Student: What are we starting from?

Tutor: A 76-residue minibinder against a putative cytosine/adenosine deaminase from Maribacter sp. Nothing here is measured: structures and outcomes alike are computed predictions.

Student: The target sequence is: MQSAQNNLNMVNHDFYMAKCIQLAEEAKQNGNTPVGALIVSKDEILGIGRENTRSKKDITRHAEIEAIQNALKKVKSLKGAILYTTHEPCVMCSYVIRHYEIGTVVFGLRSKYIGGKSSEFNLLETENIPIWSQPPSFIEGVLVKECQQLSINN

The starting binder is: NDDADEFERLLREYSDSISAEQLDHLRGFFVFLRRHPGSDRPPRRFRRLPASARRESARQIYRQAARALEVLRRQQ

Co-folded model of the target and the binder:
């Protein structure tokens, strides 16, 4: 039987996305929007994040922001790191992703109206900002059915 | 700066044309940009860019956000 070390991308990404879903469920239980995120580099989780805007009374406390801030407590640079998140990053998180030169963004659900890739707010793919490096790579739809259940559960 | 003020004005003007959740995300973005204008340290390869290029980067970020806000308004 082949182990998880076969470099099957679906297995590795599914593993981290499942953890993001668990974090999203914790955010929901605390009365927040069910979004969870992780920063990973070299198969090490550097930071975790839960959406906390209601709990912290701060509209900037998205899961992605918390994960990035926590990872920066452990390392000086996130260049080339992987961000996992249950939901497509919004415009604010996209700015932060680009600023810290995250190399890959893996997400479940799209956000067509304010998403940083799927909407007119596409800061994730723009090459028009002179101080930013090249855009990250993207992997979409990871555990999308499970991510969809986050919004349906009462 | 003029571009940040224009974005804030548009956000207030169009607040009734977008959902409360969309407005919260856009307000969060605006708050974050004002806390981190031009933002901490550019990557090392951009460290020698002129100050005008750094200002142009900030300007283009606000302009993209303002354009996107106009698109959201037209979709309502």

How does it sit?

Tutor: Binder helix 2 lays F29 and F32 on a hydrophobic patch around the target's M92. Helix 4 runs along the target's E120 to W132 stretch, and F46 in helix 3 meets the target's I131 and W132. This is our first working design.

Student: Tell me if G to K at position 28, with P to A at 42, compromises binding.

Tutor: Yes, predicted binding is compromised, and no reliable pose emerges. G28 sits just beside the target's I59, T60 and M92, perhaps leaving no room for lysine. P42 has no lasting contact, but might shape its loop.

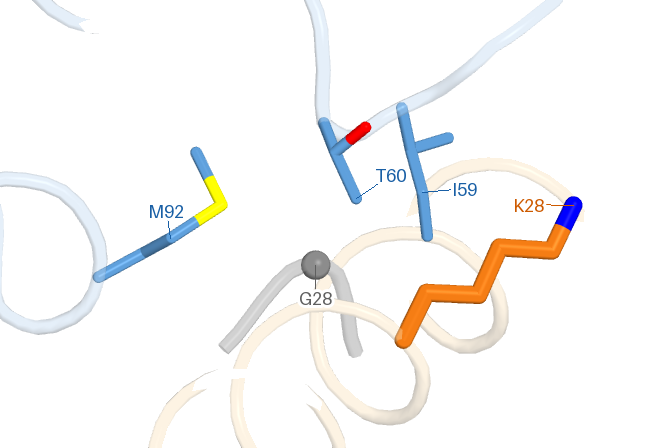
G to K at position 28, overlaid on the earlier pose near I59, T60 and M92, with the old side chain gray, the new orange and target residues blue. Each close-up shows one of several predicted models, with close polar atoms joined by dashes; some don't hold up in repeat predictions, and the text doesn't count them.

Student: Is F to E at position 32, with Q to V at 75, bad news?

Tutor: Yes, the prediction is worse, without a dependable pose. F32 covers the target's T60, I65, M92, Y95 and V96, where burying a charge is probably costly. Q75 has no regular partner.

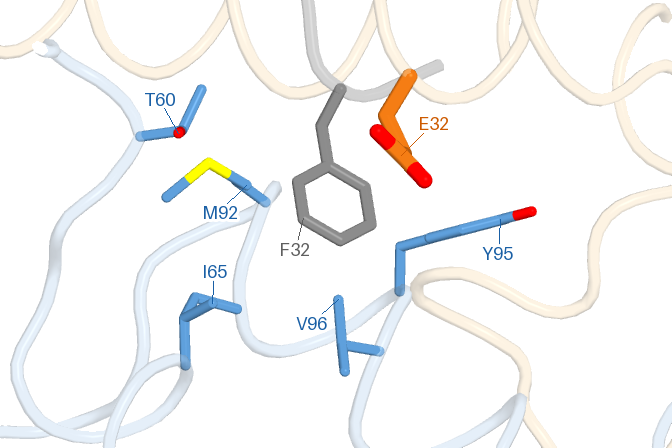
F to E at position 32, overlaid on the earlier pose near target I65, M92 and Y95.

Student: Might F to R at position 29, with R to L at 41, bind more poorly?

Tutor: Yes, poorer binding is expected, and the placement is uncertain. F29 rests on the target's V91, M92 and L123, which offer arginine no countercharge. R41 only grazes target H99, so position 29 is the likelier cause.

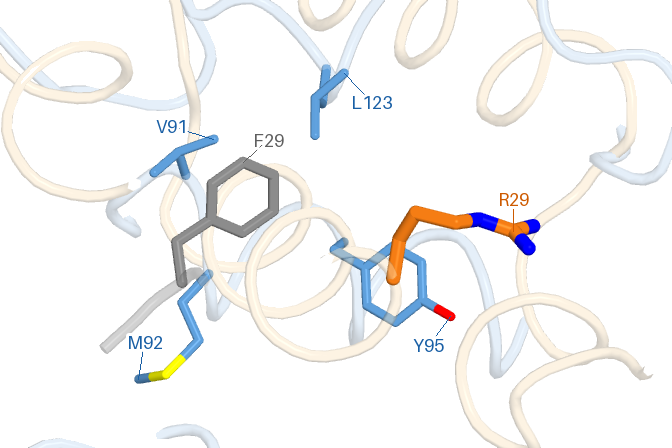
F to R at position 29, overlaid on the earlier pose near target V91, M92 and L123.

Student: Do R to H at position 27 and S to G at 39 compromise binding?

Tutor: No, predicted binding is about the same, so the working design stays. H27 touches the target's I59 as arginine does. Glycine gives up the loop's hydrogen bond to target H99, which seems dispensable.

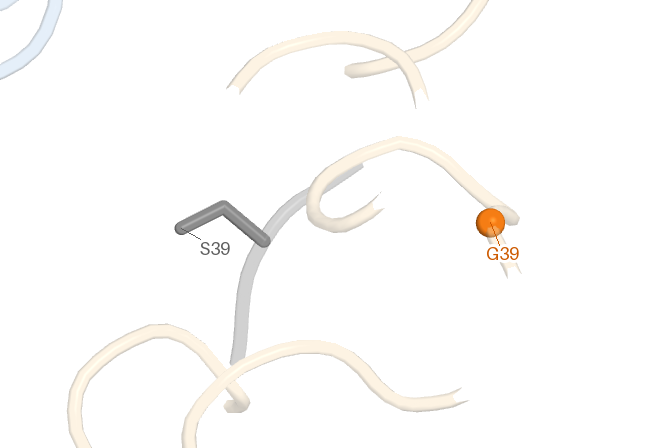
S to G at position 39, with the old binder overlaid on the new pose.

Student: Are H to V at position 25 and F to Q at 46 bad news?

Tutor: No, very good news: predicted binding improves greatly, and this becomes the working design. V25 keeps histidine's contact with the target's C90 and adds I114, plausibly suiting a small nonpolar niche. Q46 leaves target W132, stays against I131 and hydrogen-bonds to the H99 backbone, which phenylalanine's ring cannot do. Either replacement could be responsible.

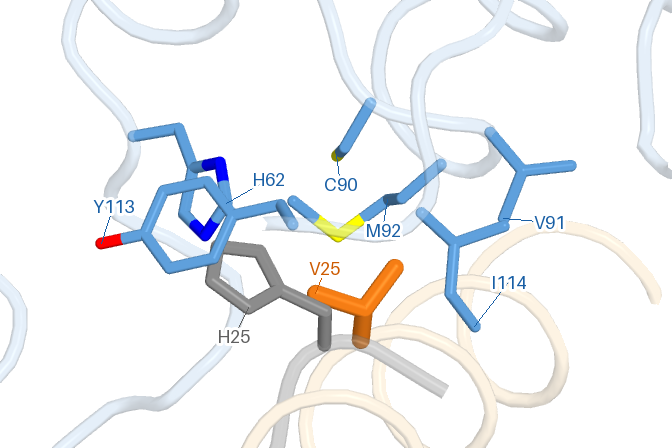
H to V at position 25, near target C90 and I114.

Student: Might F to I at position 32, with A to F at 58, bind more poorly?

Tutor: No, it should bind better, and both carry forward. I32 retains the hydrophobic contacts except target V96. On helix 4, F58 reaches the target's Y95 and I131, where alanine has no stable contact. That added packing may help, though the two replacements aren't separated.

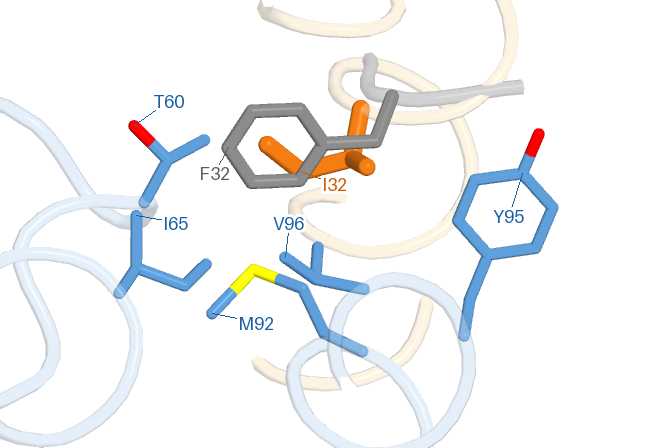
F to I at position 32, near target T60, I65, M92 and Y95.

Student: Tell me if E to N at position 21, with L to V at 49, compromises binding.

Tutor: It does in the prediction, so neither is kept. N21 adds a hydrogen bond to the target's Y113, and V49, like leucine, touches target I131. The binder's Q64 loses its bond to target T126, but the contacts offer no clear explanation.

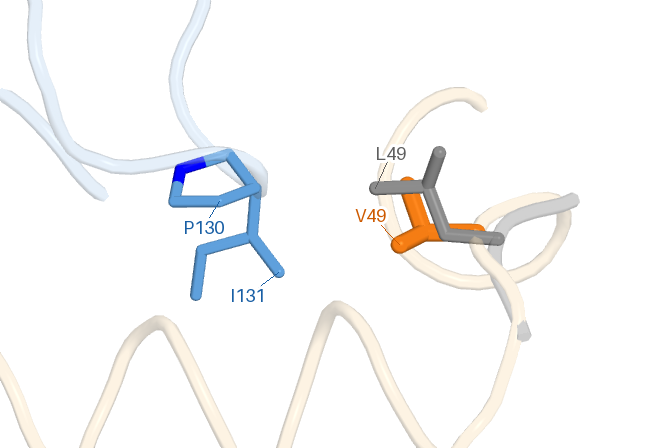
L to V at position 49, near target P130 and I131.

Student: Is V to M at position 25, with I to E at 61, bad news?

Tutor: Yes, very bad for predicted binding, with no trustworthy pose. I61 nestles among the target's Y95, I129 and W132, an unlikely home for a carboxylate. Methionine may also crowd valine's place by target C90 and I114.

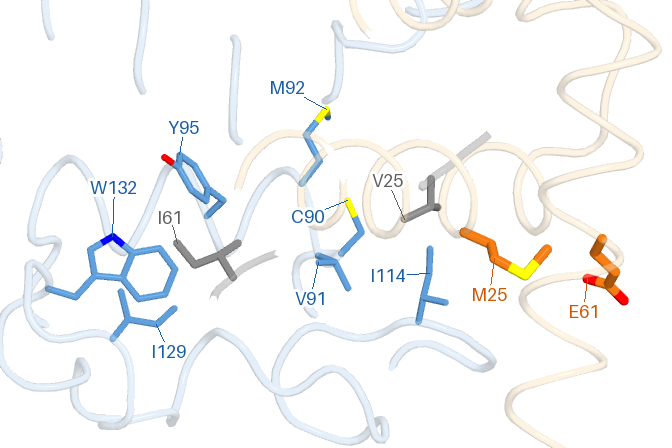
V to M at position 25 and I to E at 61, near target C90, I114, Y95, I129 and W132.

Student: Might D to T at position 24, with S to M at 57, bind more poorly?

Tutor: Yes, far poorer binding is expected. T24 settles closer against the target's I59. M57 touches target I129 and I131 but loses serine's hydrogen bond to the I131 backbone, and the binder shifts. A small hydroxyl may fit here better than nonpolar bulk.

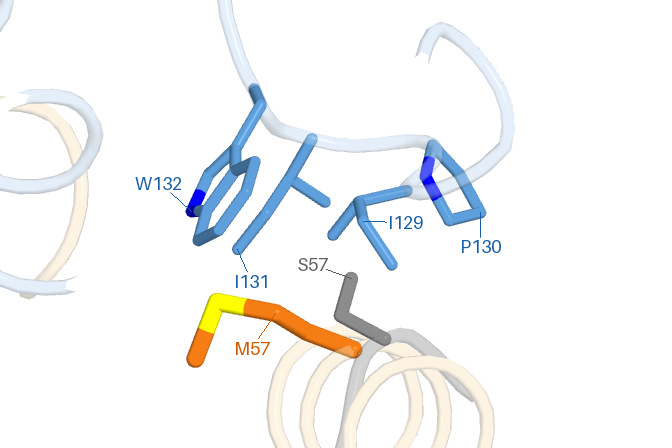
S to M at position 57, near target I129 and I131.

Student: Do L to I at position 33 and Q to L at 64 compromise binding?

Tutor: No, predicted binding is intact but no better, so we keep the working design. I33 still meets the target's Y95. L64 stays on target F121 without glutamine's hydrogen bonds to N122 and T126, suggesting they aren't essential.

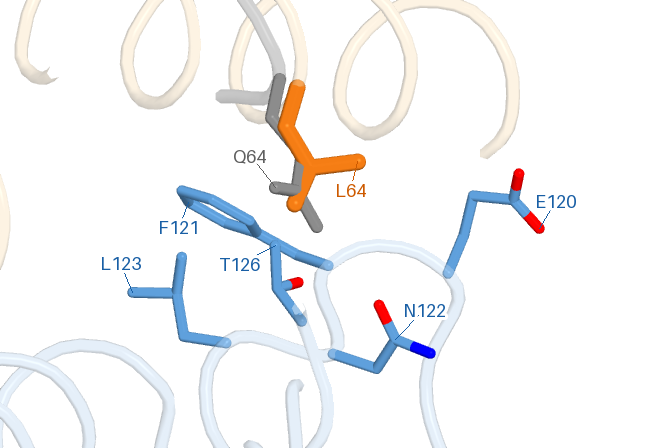
Q to L at position 64, near target F121, N122 and T126.

Student: Are V to L at position 25 and L to F at 33 bad news?

Tutor: Yes, predicted binding falls sharply. L25 adds the target's Y113 to its neighbours and F33 remains on target Y95, but the binder's F58 loses both Y95 and I131. The larger side chains may disturb the fit nearby.

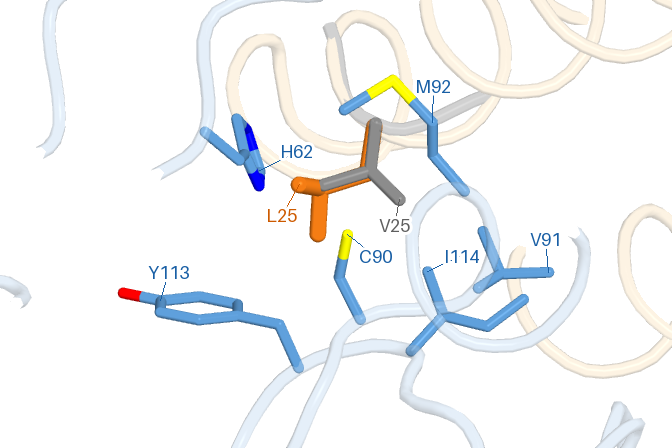
V to L at position 25, near target C90, Y113 and I114.

Student: Might R to V at position 27, with S to K at 57, bind more poorly?

Tutor: Yes, much poorer binding is expected, with no convincing pose. R27 only brushes the target's I59, whereas S57 bonds to the target's I131 backbone. Lysine, like methionine, may be too long there, though neither is tried alone.

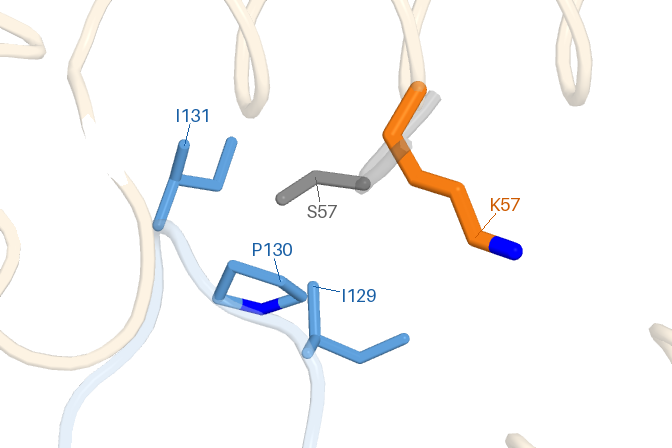
S to K at position 57, overlaid on the earlier pose near target I129, P130 and I131.

Student: Tell me if L to E at position 33, with Q to N at 46, compromises binding.

Tutor: Yes, modelled binding weakens. E33 still touches the target's Y95, but brings charge beside hydrophobic packing, and the binder's I61 loses that tyrosine. The shorter N46 bonds to the target's I131 backbone instead of H99. Both could contribute.

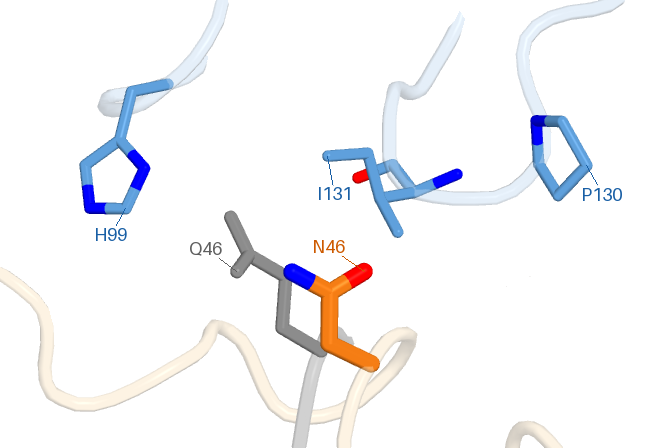
Q to N at position 46, near target H99 and I131.

Student: Is L to D at position 49, with Q to M at 60, bad news?

Tutor: Neither good nor bad in the prediction, and the working design stands. D49 drops leucine's contact with the target's I131, while M60 lies on target I129 as glutamine does. Both positions appear fairly tolerant.

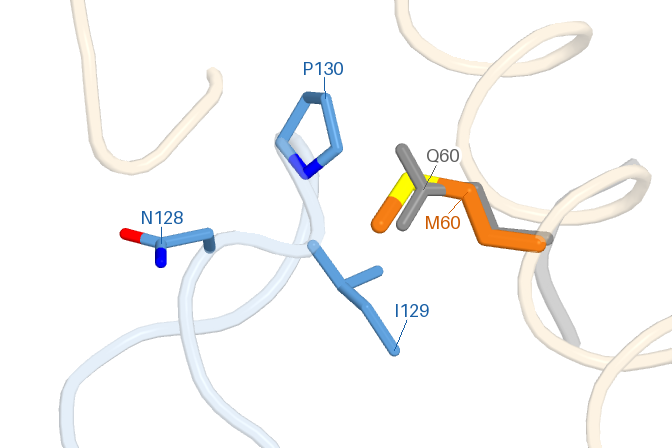
Q to M at position 60, near target I129.

Student: Might L to N at position 33, with Q to R at 46, bind more poorly?

Tutor: Yes, poorer binding is expected, despite added hydrogen bonds: N33 to the target's Y95, and R46 to the target's H99 and I131 backbones. As with E33, the binder's F29 loses target V91 and its I61 loses Y95, hinting that a polar residue at 33 unsettles the packing.

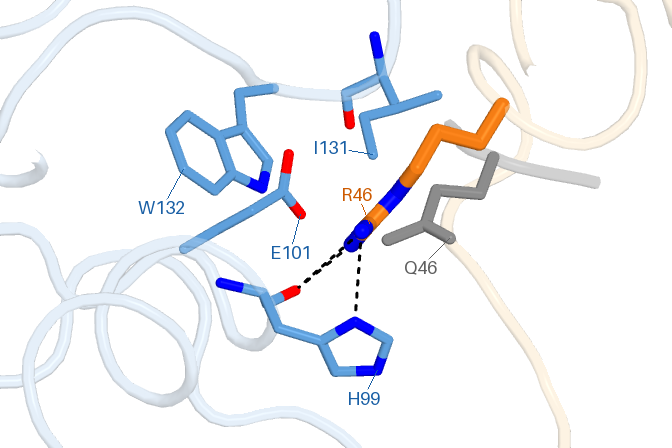
Q to R at position 46, near target H99 and I131.

Student: Do R to K at position 45 and A to F at 53 compromise binding?

Tutor: Yes, severely in the prediction. R45 hydrogen-bonds to the target backbone at P130, I131 and W132. Lysine keeps none of these, suggesting that charge alone cannot replace arginine's branched donor group. F53 presses on target P130, which alanine hardly reaches, and may also drive the accompanying shift in pose.

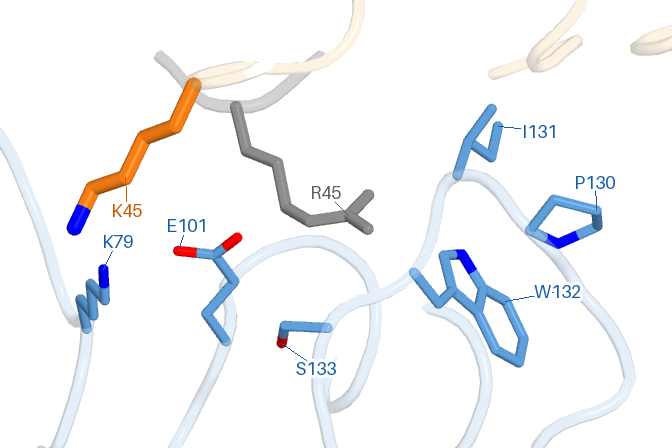
R to K at position 45, near target P130, I131 and W132.

Student: Are H to N at position 36 and R to N at 41 bad news?

Tutor: No, good news: predicted binding improves, giving a new working design. Both are loop residues. N36 skims the target's Y95, much as histidine does, and N41 comes near target K76, so removing arginine might ease repulsion. Farther off, the binder's A68 and L72 gain target E120 and F121 while other contacts lapse, so the cause is unclear.

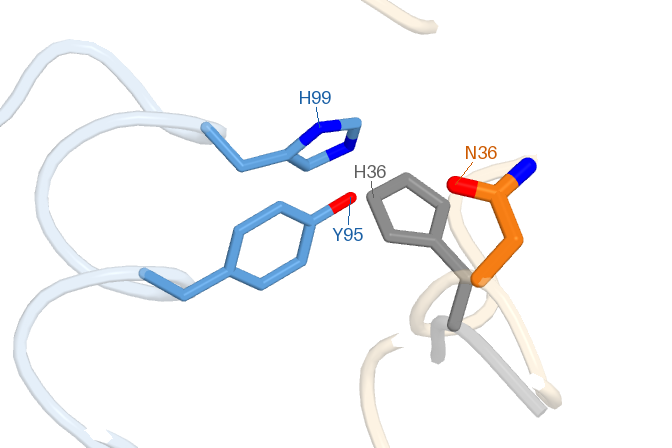
H to N at position 36, near target Y95 and H99.

Student: Might A to E at position 53, with Q to R at 75, bind more poorly?

Tutor: No, binding should be similar, and neither is adopted. E53 leans on the target's P130, and the previously idle position 75 forms a salt bridge with target E120. Water may blunt such pairings at the rim.

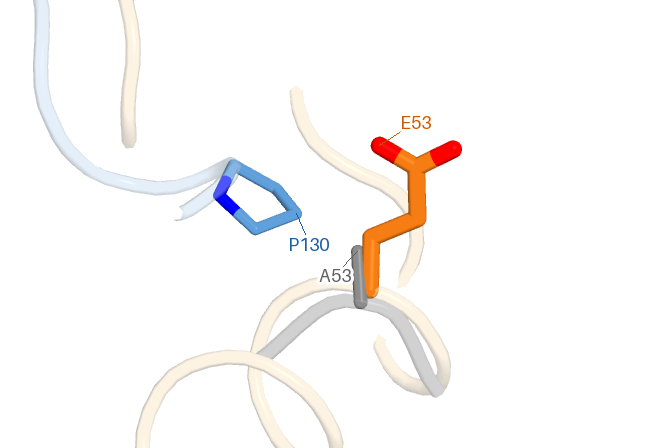
A to E at position 53, near target P130.

Student: Tell me if Q to E at position 22, with R to S at 45, compromises binding.

Tutor: Yes, predicted binding suffers. E22 keeps the target's I114 and adds Y113. S45 bonds to target E101 but abandons arginine's bonds to the P130 and W132 backbone, again suggesting that those matter.

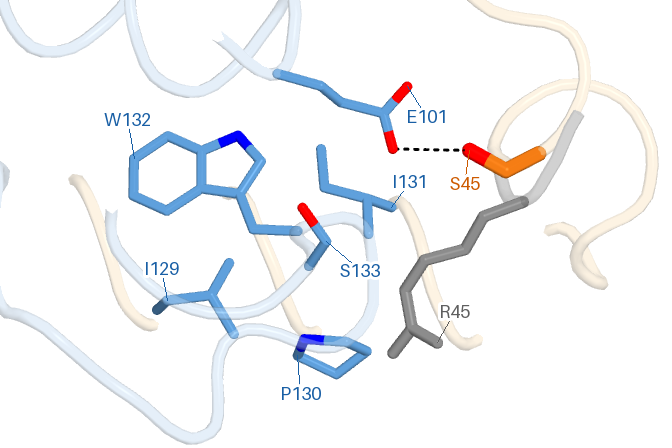
R to S at position 45, near target E101, P130 and W132.

Student: Which design comes out best?

Tutor: The working design with V25, I32, N36, N41, Q46 and F58. It is predicted to bind far better than the start, with a confidently modelled interface.

Its sequence is: NDDADEFERLLREYSDSISAEQLDVLRGFFVILRRNPGSDNPPRRQRRLPASARRESFRQIYRQAARALEVLRRQQ

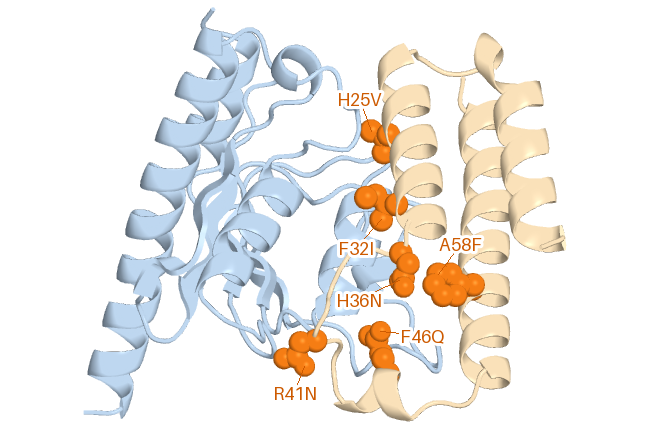
The final complex, with the target pale blue, the binder pale orange and side chains that differ from the start as orange spheres.

Student: What does this target want from a binder?

Tutor: The replacements come in pairs, so single-position lessons are inferences. The predictions favor a hydrophobic centre: binder F29 and I32 around target M92, a compact V25 against target C90 and I114, and leucine or isoleucine at 33, with F58 and I61, around target Y95.

Beside that, they favor hydrogen bonds to the target's backbone: binder R45 to P130 and W132, Q46 to H99 and I131, and a small S57 to I131. Neutral asparagines appear to suit the loop at 36 and 41.

They disfavor charge at binder positions 28, 29, 32, 33 and 61, larger side chains at 25 and 57, aromatic or polar ones at 33, and giving up R45. Extra contacts at the rim don't reliably improve predicted binding.